# Editing a minibinder against an HK97 gp10 family phage protein

The target, an HK97 gp10 family phage protein from Eubacterium: MATCKMYAGEDFALMLSKLDTNADMIAKKAIYEGAGILADEINKNLKRVLSDDATGEMAKSFGIAPIKNNYEGWDTKLGFEGYDSKGTPNQLKARVLESGKHNQPKRPFVRPSINKKKKEVVQVMDETINEEIKKLDK

The starting design, a 93-residue minibinder: GYFSRVTIRYRRLFGSDDEPDEDEFLTDKQKKKLKKLKKKAKNKELQEILNKALKKLLDLGGEVIIEDADGNEVLSEPIGVDSILDFAESLLN

Predicted starting complex, target first:
Amino acid sequence: MATCKMYAGEDFALMLSKLDTNADMIAKKAIYEGAGILADEINKNLKRVLSDDATGEMAKSFGIAPIKNNYEGWDTKLGFEGYDSKGTPNQLKARVLESGKHNQPKRPFVRPSINKKKKEVVQVMDETINEEIKKLDK
Amino acid sequence: GYFSRVTIRYRRLFGSDDEPDEDEFLTDKQKKKLKKLKKKAKNKELQEILNKALKKLLDLGGEVIIEDADGNEVLSEPIGVDSILDFAESLLN
Repeated sequence: MATCKMYAGEDFALMLSKLDTNADMIAKKAIYEGAGILADEINKNLKRVLSDDATGEMAKSFGIAPIKNNYEGWDTKLGFEGYDSKGTPNQLKARVLESGKHNQPKRPFVRPSINKKKKEVVQVMDETINEEIKKLDK
Repeated sequence: GYFSRVTIRYRRLFGSDDEPDEDEFLTDKQKKKLKKLKKKAKNKELQEILNKALKKLLDLGGEVIIEDADGNEVLSEPIGVDSILDFAESLLN
């Protein structure tokens, strides 16, 4: 009886300790893998939309922010950083391209990327978590 | 920093609350499996350990949220729960 309880409790306590120790790393890895899937598609669609402009400066400013961890969970943001050579924010250029303005029709590249890849983002994150949990058993 | 066009979030299912609401995040299959695991943990001490383990495992079994630039949720889906429940089951077998 006591030996049986110690056996089962020891296995759970060890796994809880490993999960507690590795939770932040597992979550961050999963988010980064998922964000990578979406970032690649956004870059691909941006290049297709910008084929006539060929500067590459806005595309180079696109990236994945450092992952934040808070009481609600983990998050990251995909977006544009900095300014072009004329002092225009790259994020503003991206917004105008996506949404359009007077005399400039919209050329969406973010929303189609999300729609195309959202299921794959979920799948990659789920697979990453499963793989990392399996590593803890070793 | 980066000015957001998309946010990807892995949200904790019970946040700062001590008791997750199983009806909010578990499918019927997952509820059935959880009941099966609780039956295998028949004595009180093992049940308490299982409850603590499940709470911690469900803290990882969070929700993926994708938000557009305006903050609208364009996708919200729980992940990781099945993998965590399968692992808990293997520990009890």

In the starting model, the binder's first strand paired with the target strand running from Trp74 to Phe80. Its second and third helices lay against the target helix bearing Phe12, Met15 and Leu19, while its other strands covered the target helix around Val122 and Met125.

All structures here were computed, and so was every verdict on binding; nothing was measured. Each variant was compared with the parent sequence, meaning the best design up to that point. Edited positions always belong to the binder.

## 1. Phe3→Ser/Leu91→Tyr

The Phe3→Ser/Leu91→Tyr variant was predicted to bind about as well as the starting design, which remained the parent sequence. Ser3 still touched target Gln91 but lost the backbone hydrogen bond to target Phe80. Where Leu91 had met only target Phe12, the longer tyrosine also reached Asp11 and Met15 and hydrogen-bonded to Asp137. The loss and gain may have cancelled.

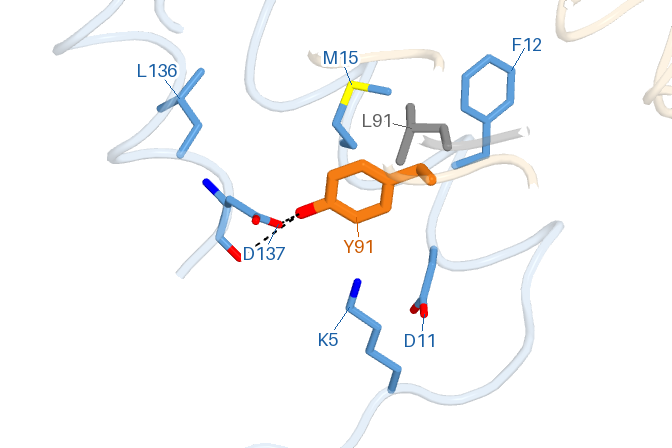
Leu91→Tyr near target Asp11, Phe12, Met15 and Asp137, with the old side chain gray, the new one orange and target residues blue. Dashes in these pictures mark polar contacts in a single prediction; only those that persist from model to model count as bonds in the text.

## 2. Phe3→Gln/Ile8→Trp/Asn43→Gln/Leu92→Asn

In this variant, the modelled interaction was greatly weakened, and the edits were dropped. No reliable binding arrangement emerged, so the new contacts could not be read. Ile8 had sat against target Ala35 and Leu78, and tryptophan may have been too bulky there, although any of the edits could have contributed.

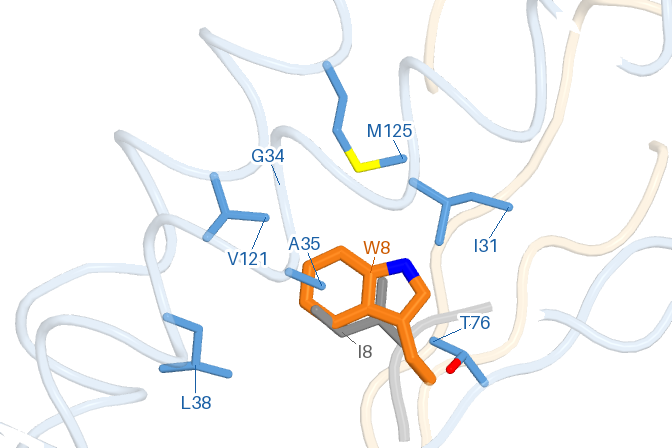
Ile8→Trp with target Ile31, Gly34, Ala35 and Met125.

## 3. Tyr2→Met/Ile8→Leu/Ala53→Leu

Here's the deal with this variant: it was predicted to bind better, and it became the parent sequence. On the first strand, Leu8 kept the backbone bond to target Thr76 and nestled among Ile31, Gly34, Ala35, Val121 and Met125. Branching farther from the backbone than isoleucine may have suited that hydrophobic pocket.

On the second helix, Leu53 added target Met15 to alanine's contact with Phe12. Met2 did not hold on to tyrosine's contacts in this model. No edit could be credited alone.

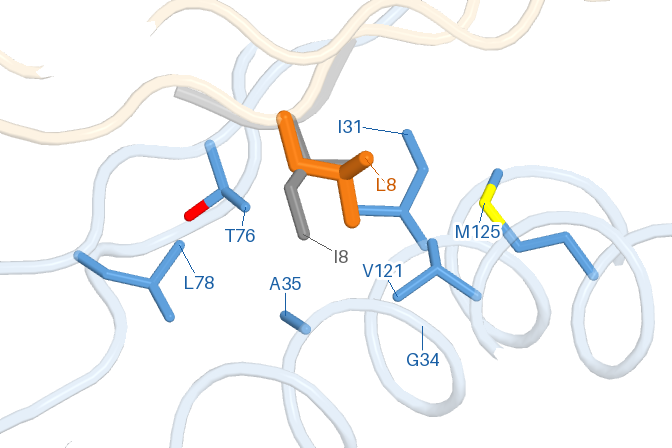
Ile8→Leu among target Ile31, Gly34, Ala35, Val121 and Met125.

## 4. Arg5→Leu/Leu91→Trp

A quick pass on Arg5→Leu/Leu91→Trp suggested a gain in predicted binding, and both edits were carried forward. Arg5 had only grazed the target in the parent's model. Leu5 made a backbone hydrogen bond to target Leu78 and rested against Phe80 and Val110, nonpolar neighbours that plausibly preferred it to a charge. On the third helix, Trp91 retained target Phe12 and Met15 and extended to Asp11. Either edit, or both, could have helped.

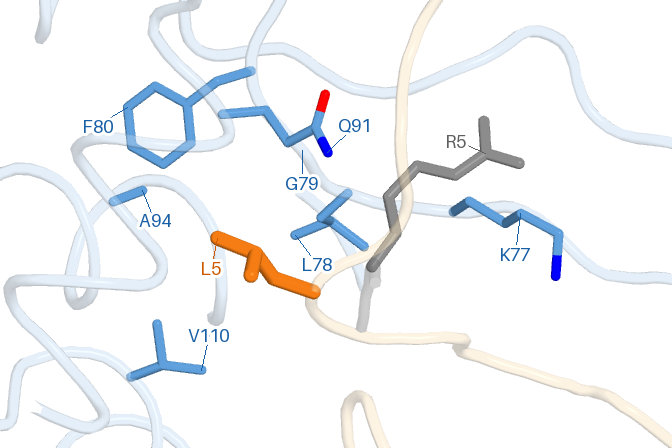
Arg5→Leu beside target Leu78, Phe80 and Val110.

## 5. Gly15→Ser/Lys52→Arg/Leu58→Lys

With these edits, binding was expected to stay level, so the parent sequence stood. Arg52 kept lysine's positive charge and its contact with target Phe12, adding Leu16. Ser15 merely brushed target Tyr71, and position 58 stayed off the interface, so little had changed where the proteins met.

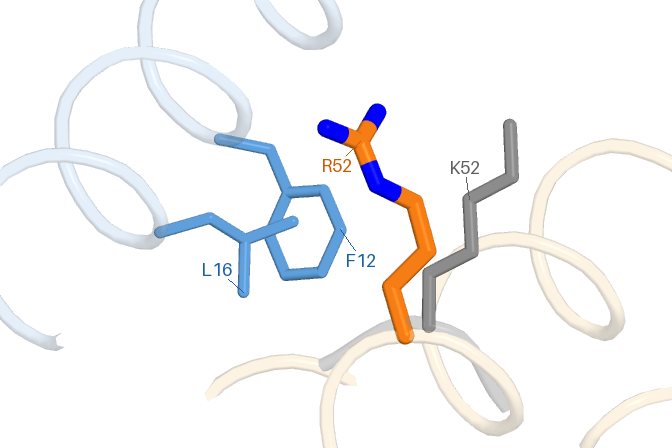
Lys52→Arg next to target Phe12 and Leu16.

## 6. Ile66→Leu/Ile79→Val/Ser83→Thr/Trp91→Phe

The computed effect of these edits was reduced binding, and none was kept. Leu66 traded target Ile114 and Lys118 for Leu38. The shorter Val79 gained target Val122 but lost Ile129, while Thr83 moved its hydrogen bond from target Asn130 to Asp126. Phe91 no longer reached target Asp11. Several small disruptions to the fit may have added up.

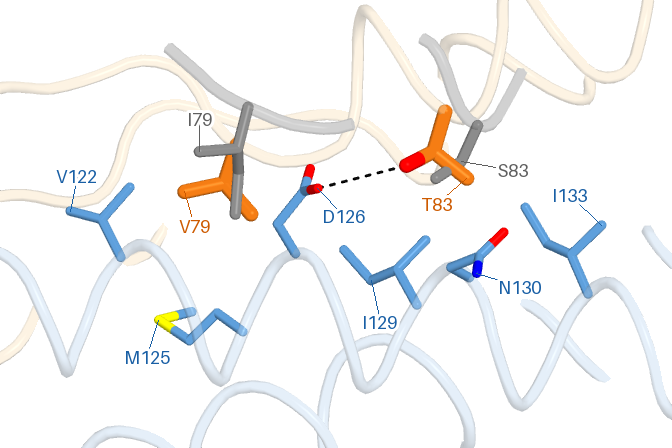
Ile79→Val/Ser83→Thr along target Val122, Met125, Asp126, Ile129 and Asn130.

## 7. Met2→Tyr/Phe3→Tyr/Leu60→Ile/Trp91→Leu

This variant was predicted to bind worse and was set aside. In this parent's model, Met2 had spread over target Gly63, Ala65, Gly79 and their neighbours; Tyr2 touched only Gln91, and Tyr3 hardly engaged. Ile60 gained target Leu19 but gave up Ile26 and Ile133. Leu91 lost target Asp11, as phenylalanine had, hinting that a larger ring was useful there.

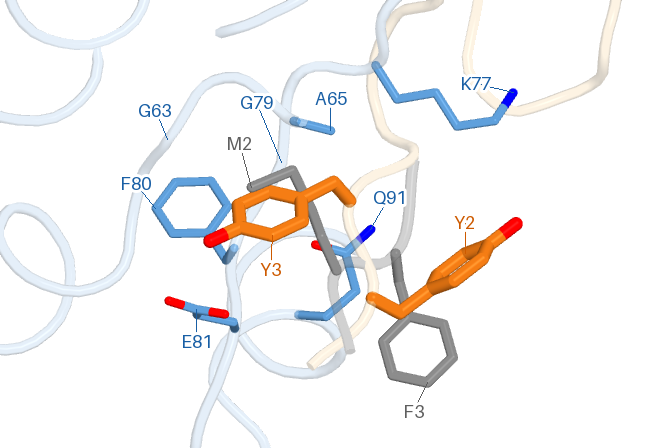
Met2→Tyr/Phe3→Tyr near target Gly63, Ala65, Gly79, Phe80 and Gln91.

## 8. Leu5→Phe/Arg11→Lys/Ile79→Arg

In this variant, the predicted interaction was weakened, leaving the parent sequence in place. Phe5 kept its backbone bond but left target Val110 for Gln91, Ala94 and Arg95. Arg79 touched only target Asp126, abandoning Met125 and Ile129, so the opposite charge nearby apparently did not make up for lost hydrophobic packing. Position 11 was marginal with either side chain.

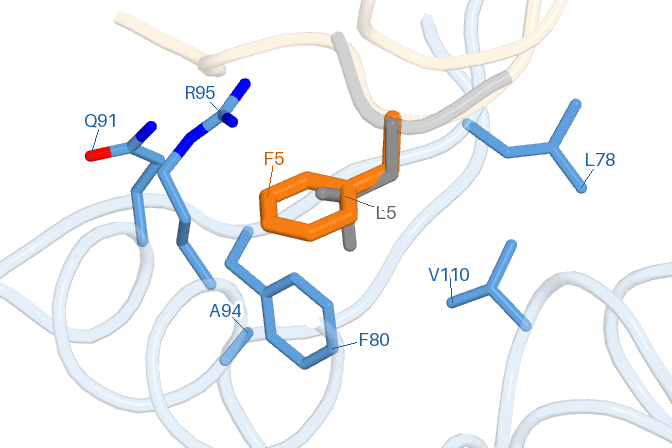
Leu5→Phe with target Phe80, Gln91, Ala94, Arg95 and Val110.

## 9. Phe3→Trp/Leu46→Tyr/Gly80→Asp/Leu92→Lys

The story here was far worse predicted binding, and the variant was discarded. The contacts explained little. Trp3 met target Gln91 as before, and positions 46 and 92 had no stable partner. Asp80 shifted a backbone hydrogen bond from target Asp126 to Asn130. Replacing a flexible loop glycine with an acid near the target's Asp126 could have been costly, but that edit was never isolated.

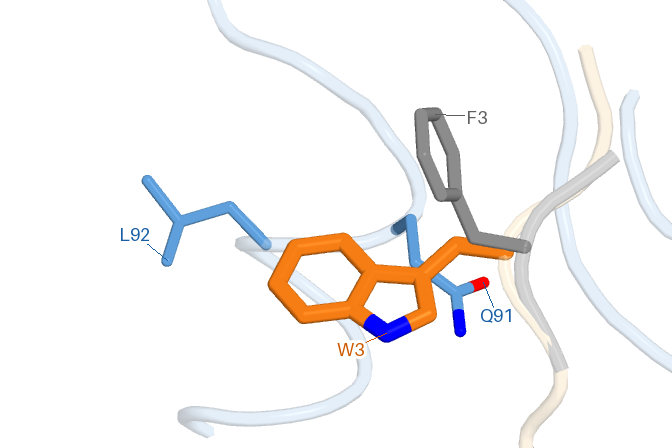
Phe3→Trp beside target Gln91 and Leu92.

## 10. Gly15→Ser/Lys52→Arg

On a quick pass, this pair seemed neutral for predicted binding and was not adopted. Ser15 stayed clear of the target. Arg52 slipped off target Phe12 and only skimmed Leu16, suggesting that the Phe12 contact from this position mattered little.

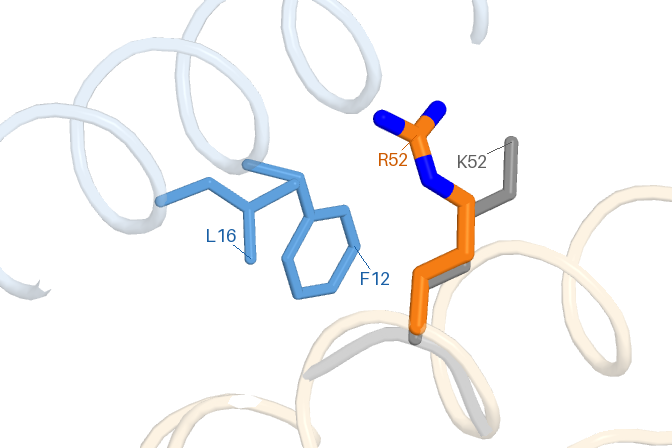
Lys52→Arg with target Phe12 and Leu16.

## 11. Leu8→Met/Phe87→Trp

Once these edits were made, binding was expected to fall sharply, so the parent sequence was retained. Met8 stayed on target Gly34 and Ala35 but swapped Val121 and Met125 for Leu78. Trp87 kept phenylalanine's partners on the target, adding Leu136 and a hydrogen bond to Asp137. Binder Val6 and Val64 both lost contacts, so a poorer pocket fit or crowding by the larger ring may have unsettled the interface.

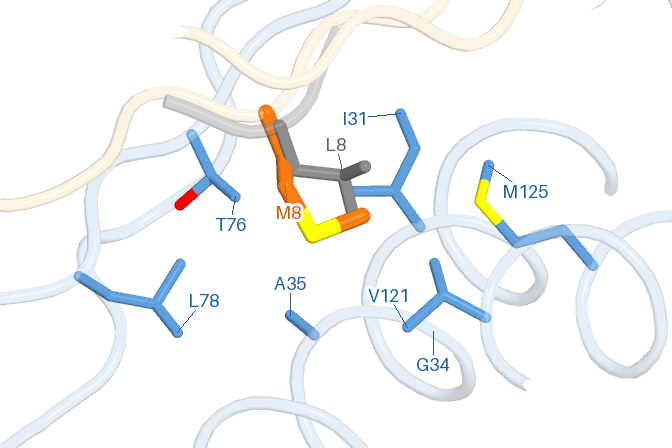
Leu8→Met among target Gly34, Ala35, Leu78, Val121 and Met125.

## 12. Leu8→Lys/Leu53→His/Asp59→Glu

These edits had a strongly negative computed effect on binding and were rejected. The binder shifted on the target. Lys8 left the pocket for target Glu72 and lost its backbone bond to Thr76, consistent with the cost of burying a charge. His53 moved from target Phe12 to Leu16, Ser17 and Asp20, hydrogen-bonding to the last. Glu59 made no lasting contact.

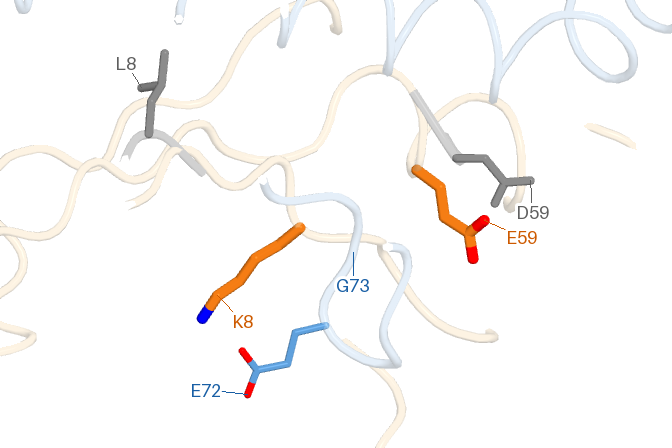
Leu8→Lys/Asp59→Glu with target Glu72 and Gly73, the old binder overlaid on the new pose.

## 13. Gly15→Ser/Asp18→Glu

The Gly15→Ser/Asp18→Glu variant was predicted to bind about equally well, and the parent sequence stayed. Both positions lay in a loop that gave them no firm hold on the target before or after, which probably explained the tolerance.

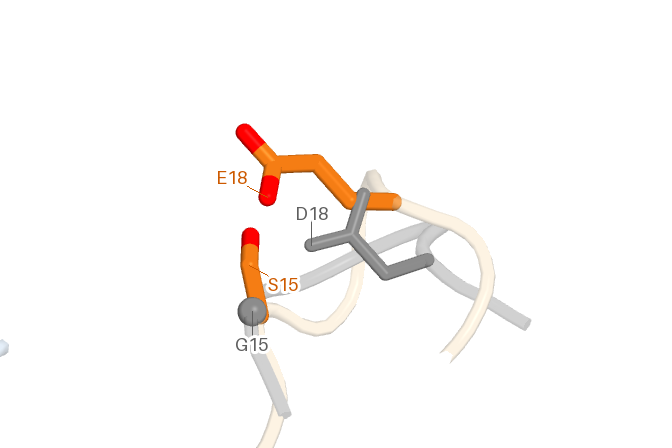
Gly15→Ser/Asp18→Glu, with no target residue close enough to be drawn.

## 14. Leu8→Tyr/Lys52→Glu/Lys56→Asp/Phe87→Met

In this variant, the modelled interaction was severely weakened, and nothing was carried forward. Lys56 had formed a salt bridge with target Asp20; Asp56 put a like charge beside it, probably causing repulsion. Glu52 lost target Phe12, and Met87 lost target Met15 and Asp137. Tyr8 stayed in the pocket, but binder Val6, Thr7 and Tyr10 each lost a contact, perhaps because its bulk disturbed the strand.

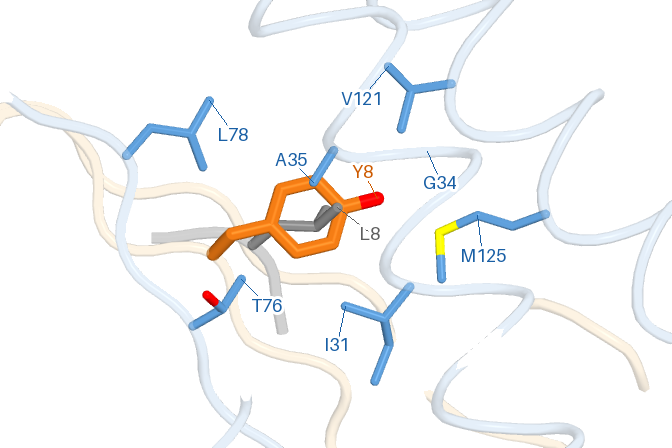
Leu8→Tyr among target Ile31, Gly34, Ala35, Thr76, Val121 and Met125.

## 15. Leu53→Val/Lys56→Phe/Leu75→Phe

The deal with this variant was weaker predicted binding, so it was dropped. Phe56 covered target Leu16, Leu19 and Asp20 as lysine had, but could not form the salt bridge. That loss was a plausible cause, since Val53 still touched target Phe12, and Phe75 kept target Lys118 and Val122 while adding Lys119.

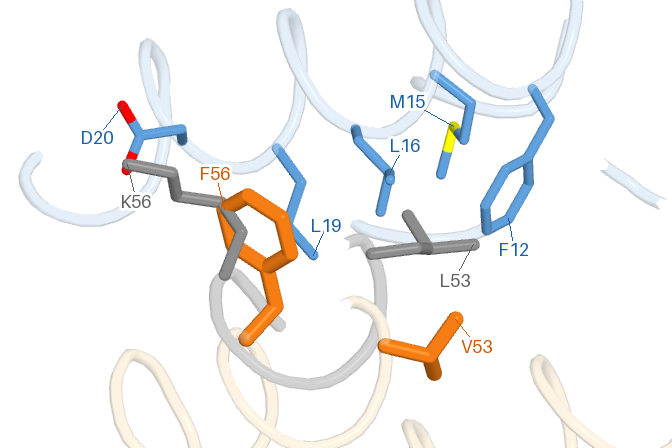
Lys56→Phe/Leu53→Val facing target Phe12, Leu16, Leu19 and Asp20.

## 16. Leu46→Gln/Gln47→Lys/Leu50→Val/Lys52→Arg

A quick look at these second-helix edits showed improved predicted binding, and the variant became the parent sequence. Gln46 reached target Met6, where leucine had found no stable partner. Arg52 lay on target Phe12 as lysine had, while positions 47 and 50 remained uninvolved. Lys52→Arg had appeared in neutral variants, so the other edits probably contributed, but the contacts did not clearly account for the gain.

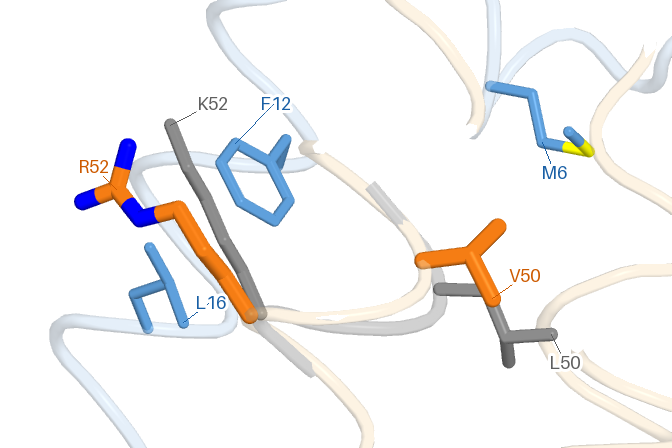
Lys52→Arg/Leu50→Val near target Met6, Phe12 and Leu16.

## 17. Gly15→Ser/Lys44→Pro/Leu60→Ile

With these edits, binding was expected to decrease, and they were not kept. Ile60 exchanged target Ala23 and Ile133 for Leu19, echoing variant 7 and suggesting that leucine's shape fitted better. Neither Ser15 nor Pro44 engaged the target, although proline could have altered the second helix.

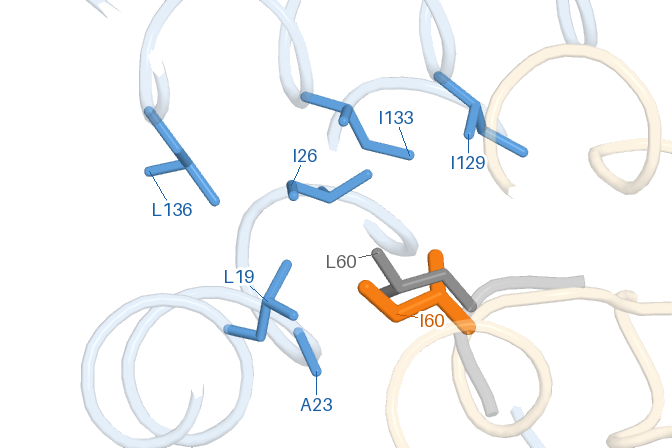
Leu60→Ile near target Leu19, Ala23, Ile26 and Ile133.

## The final design and what the target wants

Variant 16 was the best overall, combining its edits with those of variants 3 and 4. It was predicted to bind far better than the starting design, with a confidently modelled interface.

The final sequence: GMFSLVTLRYRRLFGSDDEPDEDEFLTDKQKKKLKKLKKKAKNKEQKEIVNRLLKKLLDLGGEVIIEDADGNEVLSEPIGVDSILDFAESWLN

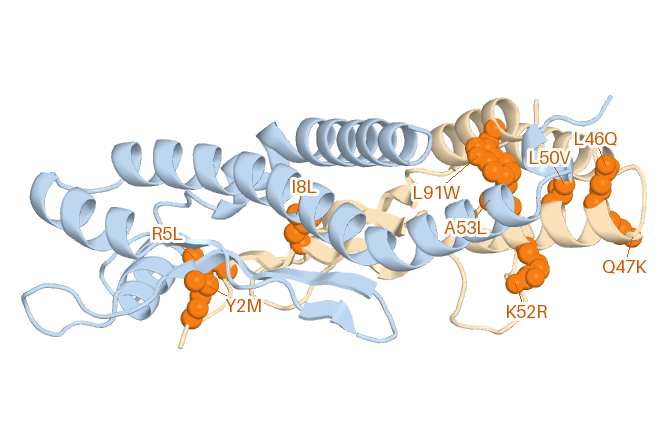
The final complex, with the target pale blue, the binder pale orange and side chains that differ from the start shown as orange spheres.

The predictions favored a first strand paired with target Trp74, Thr76 and Leu78. Along it, binder Leu5 met target Phe80 and Val110, and Leu8 filled the pocket lined by target Ile31, Gly34, Ala35 and Met125. Binder Tyr10 and Arg12, never edited, held the strand's far end.

On the helices, they favored binder Trp91 over target Phe12 and Met15, Phe87 and Leu60 against target Ile133, and a positive Lys56 opposite target Asp20. Binder Ile66 and Ile79 supplied hydrophobic packing against target Ile114 and Met125, respectively. Loop positions 15 and 18 tolerated the small changes tried.

The predictions argued against aromatic, charged or methionine side chains at binder position 8, losing the positive charge at 56, isoleucine at 60 and arginine at 79. Because edits always came in groups, these preferences remained inferences about individual positions.